# Reading a Nanobody Interface, One Swap at a Time

Target, the Retrovirus-related Pol polyprotein from transposon TNT 1-94-like beta-barrel domain-containing protein of Cephalotus follicularis: MFMIELNLALTRRSSWVLDTGCGTNLCNSLQGLRNVRKLGTGDLELRLGDGSRIIAEAVGIYDVTLCNGYVLILDPCYFISNVVRNIISVSYLRNLGLEIRFQDIRCFAYSDNVCVGNGFIDNGLFVLTQPKILSIERSNRKDKEKLN

Starting design, a nanobody: QVQLVESGGGSVQAGGSLRLSCVASGDISKISAYGWFRQAPGKEREGVAALITGTGYTYYADSVKGRFTVSLDNAKNTVYLQMNSLKPEDTALYYCAAAKRFGGFVLSAERYSYWGQGTQVTVSA

The two are predicted to dock like this:
Amino acid sequence: MFMIELNLALTRRSSWVLDTGCGTNLCNSLQGLRNVRKLGTGDLELRLGDGSRIIAEAVGIYDVTLCNGYVLILDPCYFISNVVRNIISVSYLRNLGLEIRFQDIRCFAYSDNVCVGNGFIDNGLFVLTQPKILSIERSNRKDKEKLN
Amino acid sequence: QVQLVESGGGSVQAGGSLRLSCVASGDISKISAYGWFRQAPGKEREGVAALITGTGYTYYADSVKGRFTVSLDNAKNTVYLQMNSLKPEDTALYYCAAAKRFGGFVLSAERYSYWGQGTQVTVSA
């Protein structure tokens, strides 16, 4: 799986993409990552589905919020600051017991036949729909200050 | 172990407002979710609002959307529920709840491990 970066796709760094070619979960921001443990240079090198290699900078647990009030725990999730989009491993989701169904240009995630999330294809990538967080900036600024 | 203490309940006329507080203490550094639940006499406990601490994500039951707001003050370890435009149907015992490792639907009570004793809210017609 690869992405074509266009000038019109400027603000997709916070997106979560479903990926069948990566065996682990990756994030490009420390926000939302808890129990963070820093990794040294060379502690972990990940190989993406296109054969490229990246070095994980930290590892933790990421709480991904979905639109229907469902929280998906990604444990582990590796932090890599320069990855273009956050990645959720489809094999990880299946190991959690989630079923991913595809219909035309949309995908749906189910837990025991209850829809817990959905997404669409965008330039060949399945992008999960997430809720917009309008009032989080003040809380996040405080959390970011503690991380520094 | 986590302790939760609610306050701010009381009696108010329909259309009024109340602000509930929930002070968290103990081993609170690992709490990933706070929730507000309510139980009216003869009814099952239902989720009202929830907040995910790491992201600030909030979620509300349809019956309170636009009227209630949940928030967290990290400096005081206090979760608030601002309740505006109150209706008699909002009369219930309100509980604060917390979970250290949360996964699943945020308004599902079984996902929360720590509970307060509750604070009564009564809304008169």

Every structure and every binding outcome below is computed by a model, not measured in a laboratory.

## Where CDR2 and CDR3 meet the strands

How would you describe the impact of Tyr57Thr + Gly104Met on binding?

Prediction: negative, most likely, and by a large margin. The working design stays as it is. Counting sequentially along the binder, Tyr57 sits in CDR2, where its ring rests against the target's Thr65 and Pro131. Gly104, in CDR3, shares a backbone-to-backbone hydrogen bond with the target's Val71. With both swaps in place, the model gives no reliable placement for either residue. Threonine is much smaller than tyrosine, so lost contact area is a plausible reason, but the pair cannot tell us which swap does the harm.

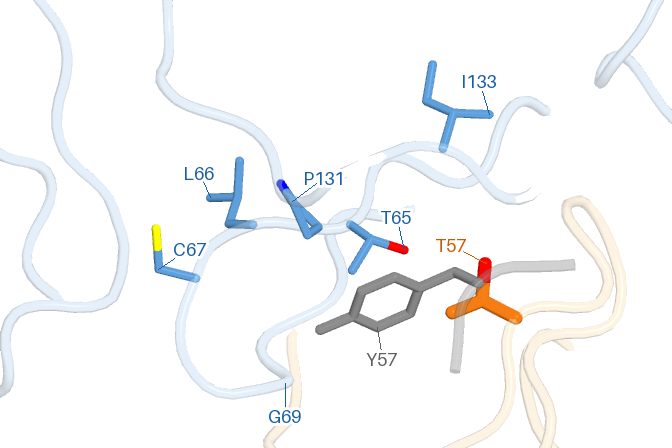
Close-up of Tyr57Thr with the target's Thr65, Leu66, Cys67, Gly69, Pro131 and Ile133; the old side chain is gray, the new one orange and the target's residues blue. Each close-up shows one of several predicted models, with close polar atoms joined by dashes; some don't hold up in repeat predictions, and the text doesn't count them.

Now move along CDR3. Does the Phe102Leu variant outperform the working design at binding?

Prediction: yes, it outperforms, by a clear step. Leu102 is carried forward. Phe102 lies against the target's Val71, and Leu102 keeps that contact. Elsewhere, the binder's Tyr57 now also touches Ile133, and its Val106 touches Val71. Leucine is greasy like phenylalanine but smaller and not aromatic, which may suit a valine neighbor better.

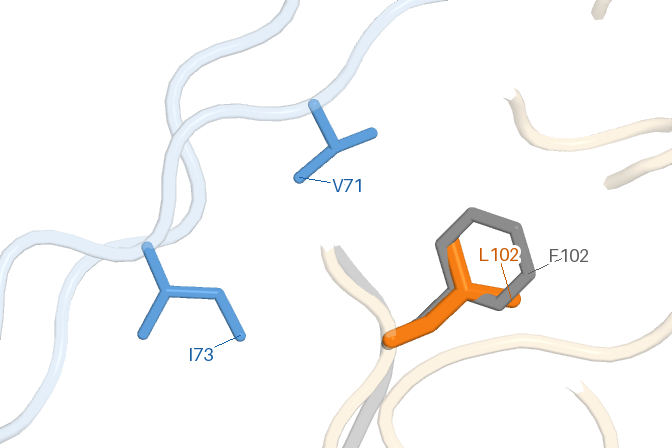
Close-up of Phe102Leu with the target's Val71 and Ile73.

What about the residues on either side? Is Arg101Lys + Gly104Leu a stronger partner for the target than the working design?

Prediction: no, a much weaker one, so both swaps are dropped. Arg101 touches the target's Ile73 and forms a salt bridge with Asp75, despite lying near Arg34, which carries the same charge. Lys101 keeps the positive charge, yet the modelled salt bridge disappears and only a slight touch on Ile73 remains. Leu104 retains the backbone hydrogen bond with Val71.

The whole binder also shifts. Ile52 reaches Asp63, Tyr59 gains a hydrogen bond to Thr65, and Leu102 gains a backbone-to-backbone one with Ile73. In exchange, Tyr57 loses Pro131 and Ile133, and Tyr59 loses Asn68. Losing the salt bridge may contribute to the drop, though the two swaps are not separated here.

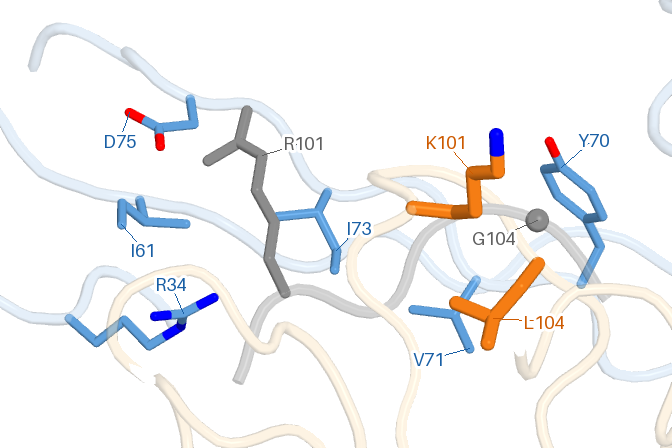
Close-up of Gly104Leu and Arg101Lys with the target's Arg34, Ile61, Tyr70, Val71, Ile73 and Asp75.

Suppose we restore the ring at 102 and change another one. Does Leu102Phe + Phe105Pro render the binder less effective?

Prediction: yes, far less effective. Leu102 and Phe105 both stay. Phe105 is a broad CDR3 contact, resting on the target's Tyr70, Val114 and Val116, while Leu102 covers Val71. In the variant, neither new residue has a dependable position. Phenylalanine at 102 was tolerated in the starting design, so suspicion falls on Pro105, whose small ring cannot match the reach of phenylalanine. That remains an inference, since the two swaps arrive together.

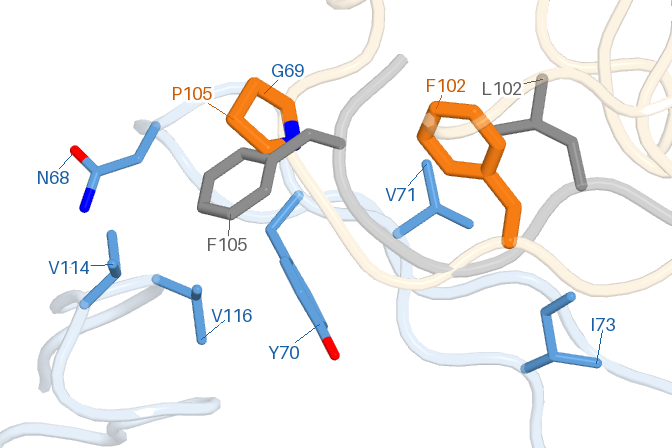
Close-up of Phe105Pro and Leu102Phe with the target's Asn68, Gly69, Tyr70, Val71, Ile73, Val114 and Val116.

## CDR1 and CDR2 beside the strands

Would Ile52Leu tighten or loosen the grip on the target?

Prediction: neither, likely. The working design keeps Ile52. This CDR2 residue rests on the target's Val71, and Leu52 does the same. The two side chains are equally greasy and have the same number of atoms, so a near-even exchange is reasonable.

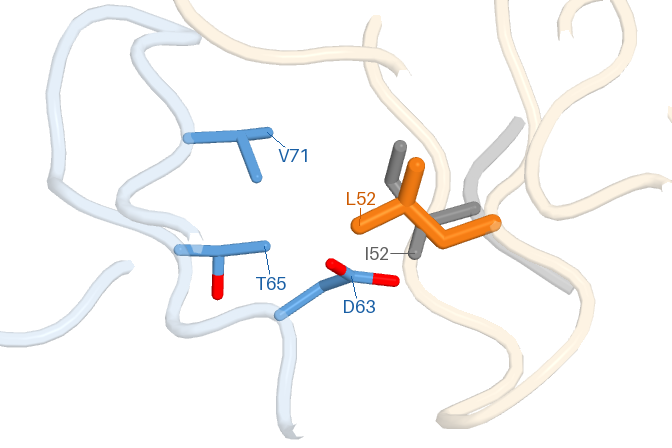
Close-up of Ile52Leu with the target's Asp63, Thr65 and Val71.

Now take that same swap and add one in CDR1. How would you describe the impact of Ser32Thr + Ile52Leu?

Prediction: positive, most likely, by a clear step. Thr32 and Leu52 both enter the working design. Ser32 rests against the target's Arg34, and Thr32 still does; Leu52 still covers Val71. Oddly, two contacts vanish: Tyr57 with Ile133, and Val106 with Val71. The contact changes therefore do not explain the gain. Since Ile52Leu alone made little difference, the improvement points to Thr32, either by itself or in combination with Leu52. Threonine's extra methyl group may help beside Arg34.

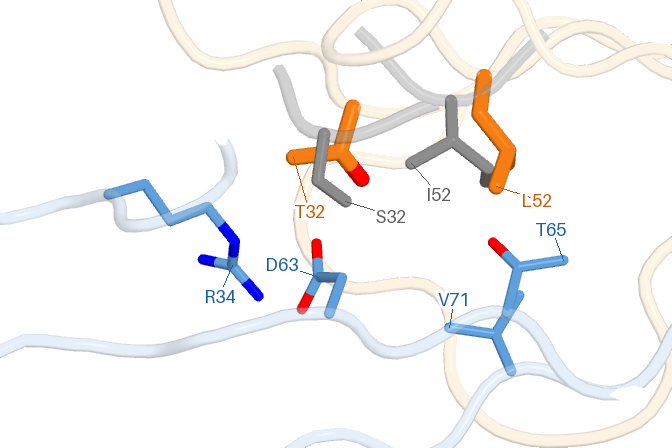
Close-up of Ile52Leu and Ser32Thr with the target's Arg34, Asp63, Thr65 and Val71.

## The edges of the loops, and back to their center

Further along CDR3 sits Ser108. Does the Ser108Asp variant outperform the working design?

Prediction: no, they perform alike, and Ser108 stays. Neither serine nor aspartate has a steady contact with the target here. A new negative charge with no settled partner may simply have little to act on.

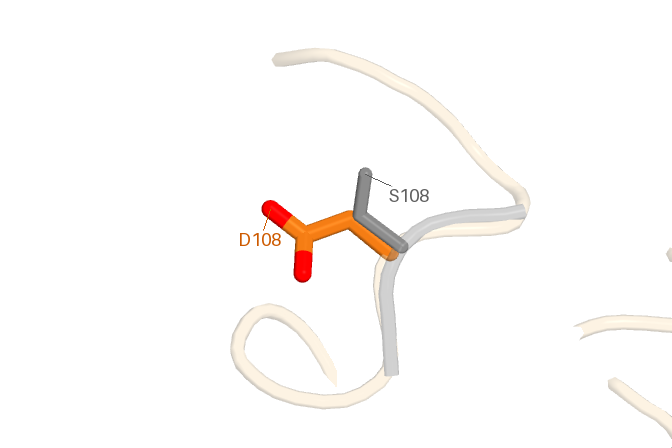
Close-up of Ser108Asp, with no target residue close enough to be drawn.

Return to Tyr57, this time with a neighbor from CDR3. Does Tyr57Ala + Val106His give the target a stronger partner?

Prediction: no, a much weaker one; the working design is unchanged. Tyr57 still covers the target's Thr65 and Pro131. Val106 touches Gly69 and shares a backbone-to-backbone hydrogen bond with it. Once both are swapped, the model cannot place Ala57 or His106 with confidence. Alanine leaves very little side chain to replace the tyrosine ring, a likely handicap, but His106 could also be at fault.

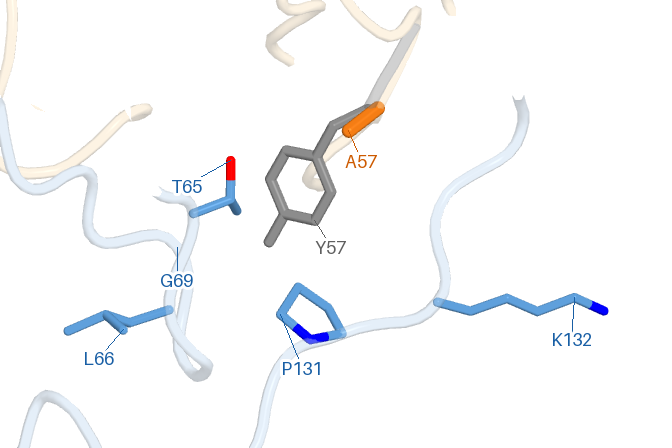
Close-up of Tyr57Ala, laid onto the earlier design's pose, with the target's Thr65, Leu66, Gly69, Pro131 and Lys132.

Would trimming the periphery matter? Does Thr55Ser + Glu110Ser render the binder less effective?

Prediction: no; it is about equally effective, and neither swap is kept. Thr55, in CDR2, only grazes the target's Ile133 and Leu134, and Ser55 loses even that. Glu110, in CDR3, has no steady contact before or after. Meanwhile Arg101 packs against Asp75 and Val106 touches Val71, but these additions bring no clear predicted benefit. Positions with so little contact probably have little to lose.

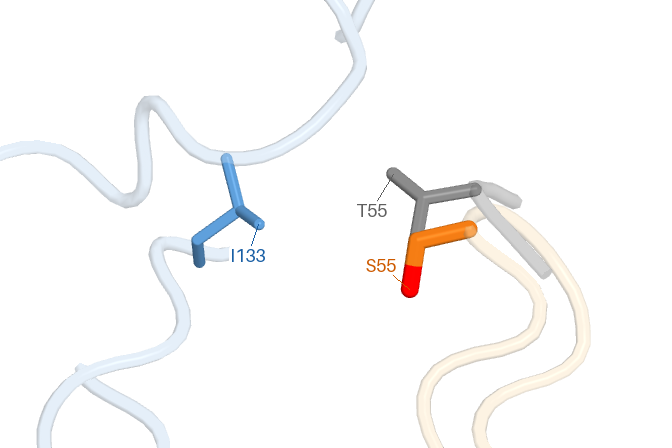
Close-up of Thr55Ser with the target's Ile133.

Back to the middle of CDR3: would Leu102His tighten or loosen the grip?

Prediction: loosen it, and severely. Leu102 remains. In the current pose it makes only light contact with the target's Val71 and Ile73, so you might expect freedom here. Yet His102 finds no trustworthy placement. This swap stands alone, so the predicted loss belongs to it. Histidine is more polar than leucine or phenylalanine, and probably a poorer match for two greasy neighbors.

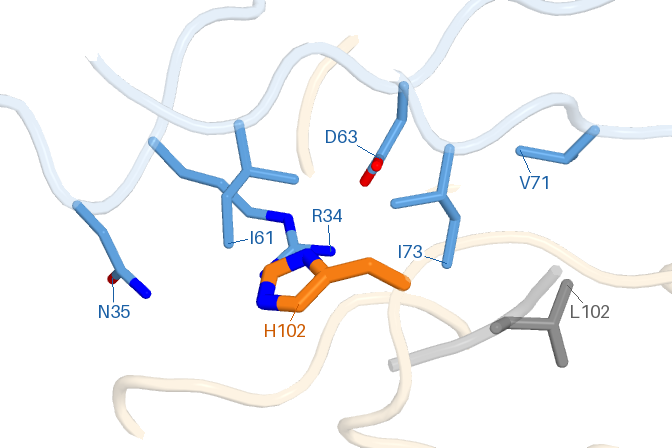
Close-up of Leu102His, laid onto the earlier design's pose, with the target's Arg34, Asn35, Ile61, Asp63, Val71 and Ile73.

## Rings, charge and backbone

Could a long, greasy side chain stand in for the tyrosine? How would you describe the impact of Tyr57Met + Gly104Met?

Prediction: strongly negative, most likely, so Tyr57 and Gly104 stay. Met57 barely meets the target's Thr65, and the contact with Pro131 is gone. Met104 keeps the backbone hydrogen bond with Val71. The pose moves: Thr32 trades Arg34 for Ile73, while Tyr59 leaves Asn68 and Gly69 for Val71 and a hydrogen bond to Thr65. Methionine is greasy but lacks a ring, which may be why it covers this patch poorly; Met104 may share the blame.

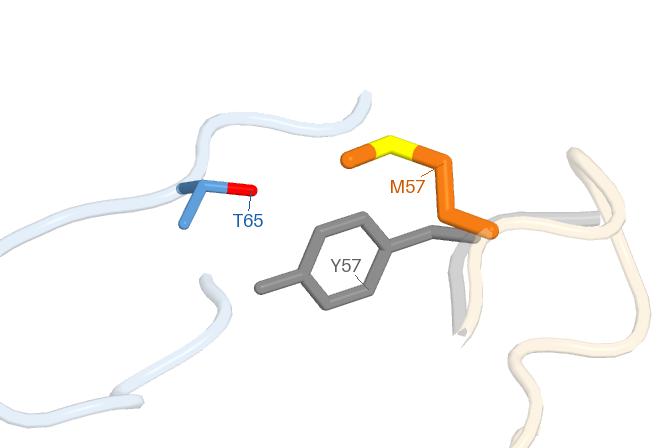
Close-up of Tyr57Met, with the old binder laid onto the new pose, and the target's Thr65.

Does the Leu102Asp + Phe105Tyr variant outperform the working design?

Prediction: no, it underperforms by a wide margin, and nothing carries over. Before the change, Leu102 lightly touches Val71 and Ile73, and Phe105 covers Tyr70, Val114 and Val116. Afterward, neither replacement is placed with confidence. A charged aspartate beside greasy residues is an expected mismatch. Tyr105 keeps a ring but adds a polar hydroxyl, and its own effect stays hidden behind its companion.

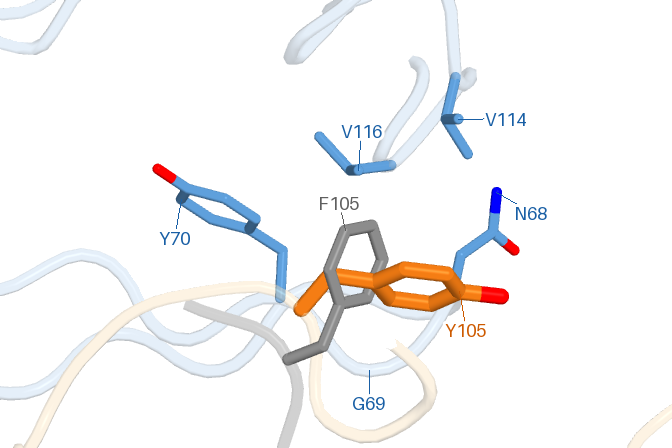
Close-up of Phe105Tyr with the target's Asn68, Gly69, Tyr70, Val114 and Val116.

What if Thr55Ser is made alone: does the target get a stronger partner?

Prediction: no, an equivalent one, and Thr55 stays. Ser55 grazes the target's Thr65 and Ile133, where Thr55 grazed Ile133 and Leu134. Tyr57 also regains Ile133. One weak contact replaces another, consistent with a position that carries little of the binding.

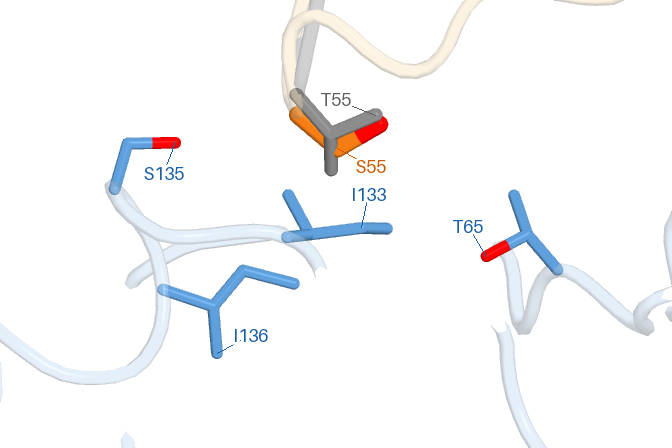
Close-up of Thr55Ser with the target's Thr65, Ile133, Ser135 and Ile136.

Can a bigger ring compensate for a lost charge? Does Arg101Met + Phe105Trp render the binder less effective?

Prediction: yes, far less effective; Arg101 and Phe105 are retained. Met101 still touches Ile73 but cannot form the salt bridge with Asp75. Trp105 reaches Asn68, Gly69, Tyr70 and Val116, but gives up Val114. Nearby, Leu52 loses Val71, and Tyr59 exchanges Asn68 for Thr65. The missing charge is a plausible cause, with the bulkier ring a possible accomplice.

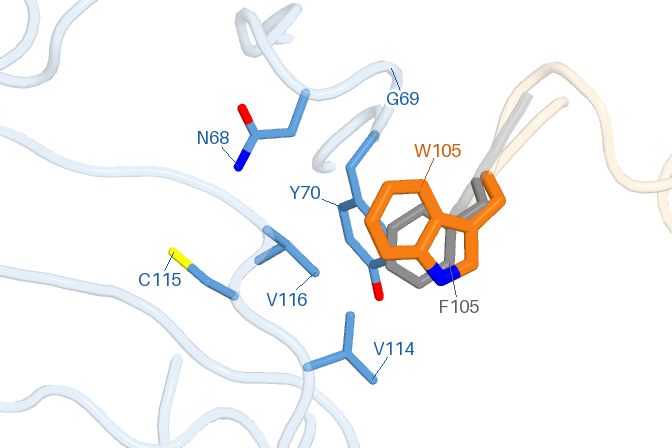
Close-up of Phe105Trp with the target's Asn68, Gly69, Tyr70, Val114, Cys115 and Val116.

Then isolate the arginine. Would Arg101Gly tighten or loosen the grip?

Prediction: loosen it, by a large amount. Arg101 stays. Glycine removes the contact with Ile73 and the means of pairing with Asp75, and the model offers no confident position for it. It also removes the like charge near the target's Arg34, yet no predicted benefit follows. The favorable partners probably outweigh that repulsion.

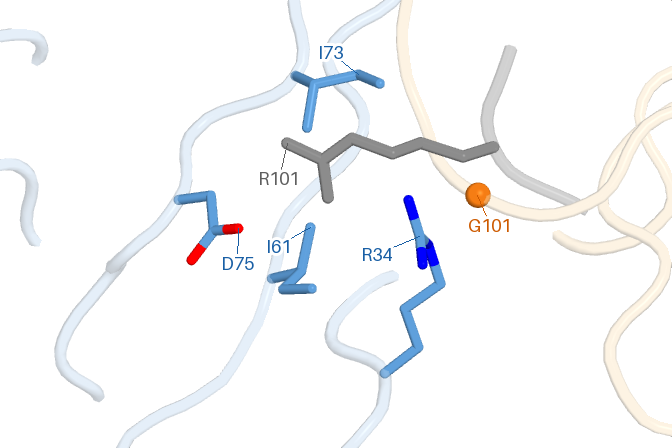
Close-up of Arg101Gly, laid onto the earlier design's pose, with the target's Arg34, Ile61, Ile73 and Asp75.

How would you describe the impact of Phe105Leu + Val106Gln?

Prediction: strongly negative, most likely, and the working design stands. Phe105 covers Tyr70, Val114 and Val116; Val106 holds Gly69 by packing and a backbone hydrogen bond. Neither Leu105 nor Gln106 is placed reliably. Leucine lacks the ring and glutamine is more polar than valine, so either could hurt, and the pair leaves the question open.

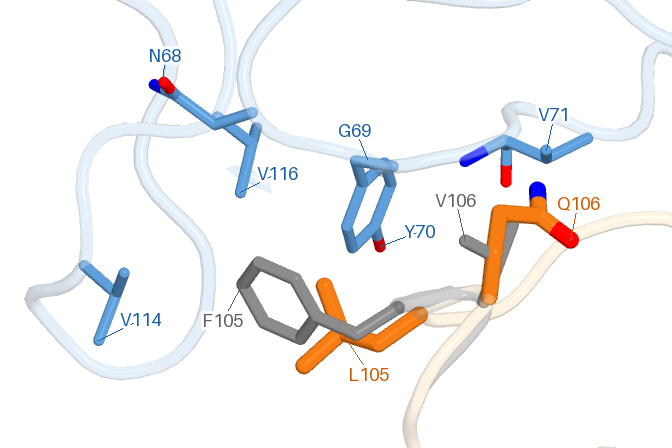
Close-up of Phe105Leu and Val106Gln, laid onto the earlier design's pose, with the target's Asn68, Gly69, Tyr70, Val71, Val114 and Val116.

## The assembled interface

The best design overall combines Phe102Leu, Ser32Thr and Ile52Leu, and is predicted to bind far better than the starting design.

Final design: QVQLVESGGGSVQAGGSLRLSCVASGDISKITAYGWFRQAPGKEREGVAALLTGTGYTYYADSVKGRFTVSLDNAKNTVYLQMNSLKPEDTALYYCAAAKRLGGFVLSAERYSYWGQGTQVTVSA

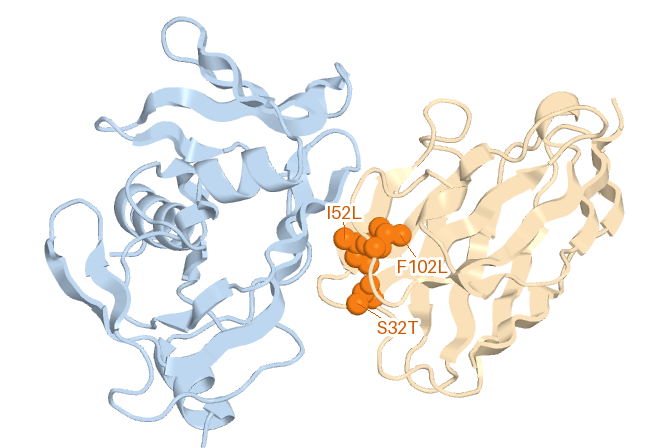
The whole final complex, with the target pale blue, the binder pale orange and the side chains that differ from the start shown as orange spheres.

## What this target wants from a binder

The predictions favor a positive charge at 101 that can truly reach Asp75. Arginine does so; glycine alone is far worse, and the pairs containing lysine or methionine also fail. At 102, they favor a greasy side chain, with leucine ahead of phenylalanine. Avoid histidine there, and be wary of aspartate, which was tried only in a pair.

Keep Tyr57 over Thr65 and Pro131, and Phe105 over Tyr70, Val114 and Val116. Every replacement tried at either position coincides with a large predicted loss, but always alongside another swap, so the case is strong rather than settled. The same caution applies to Gly104 and Val106, whose backbones bond to Val71 and Gly69.

At 52, isoleucine and leucine are nearly interchangeable against Val71. At 32, threonine beside Arg34 looks favorable, though it was tested only with Leu52. Positions 55 and 108 tolerate the single swaps tried, and 110 appears tolerant too. The predictions favor leaving the central contacts intact and exploring at these edges.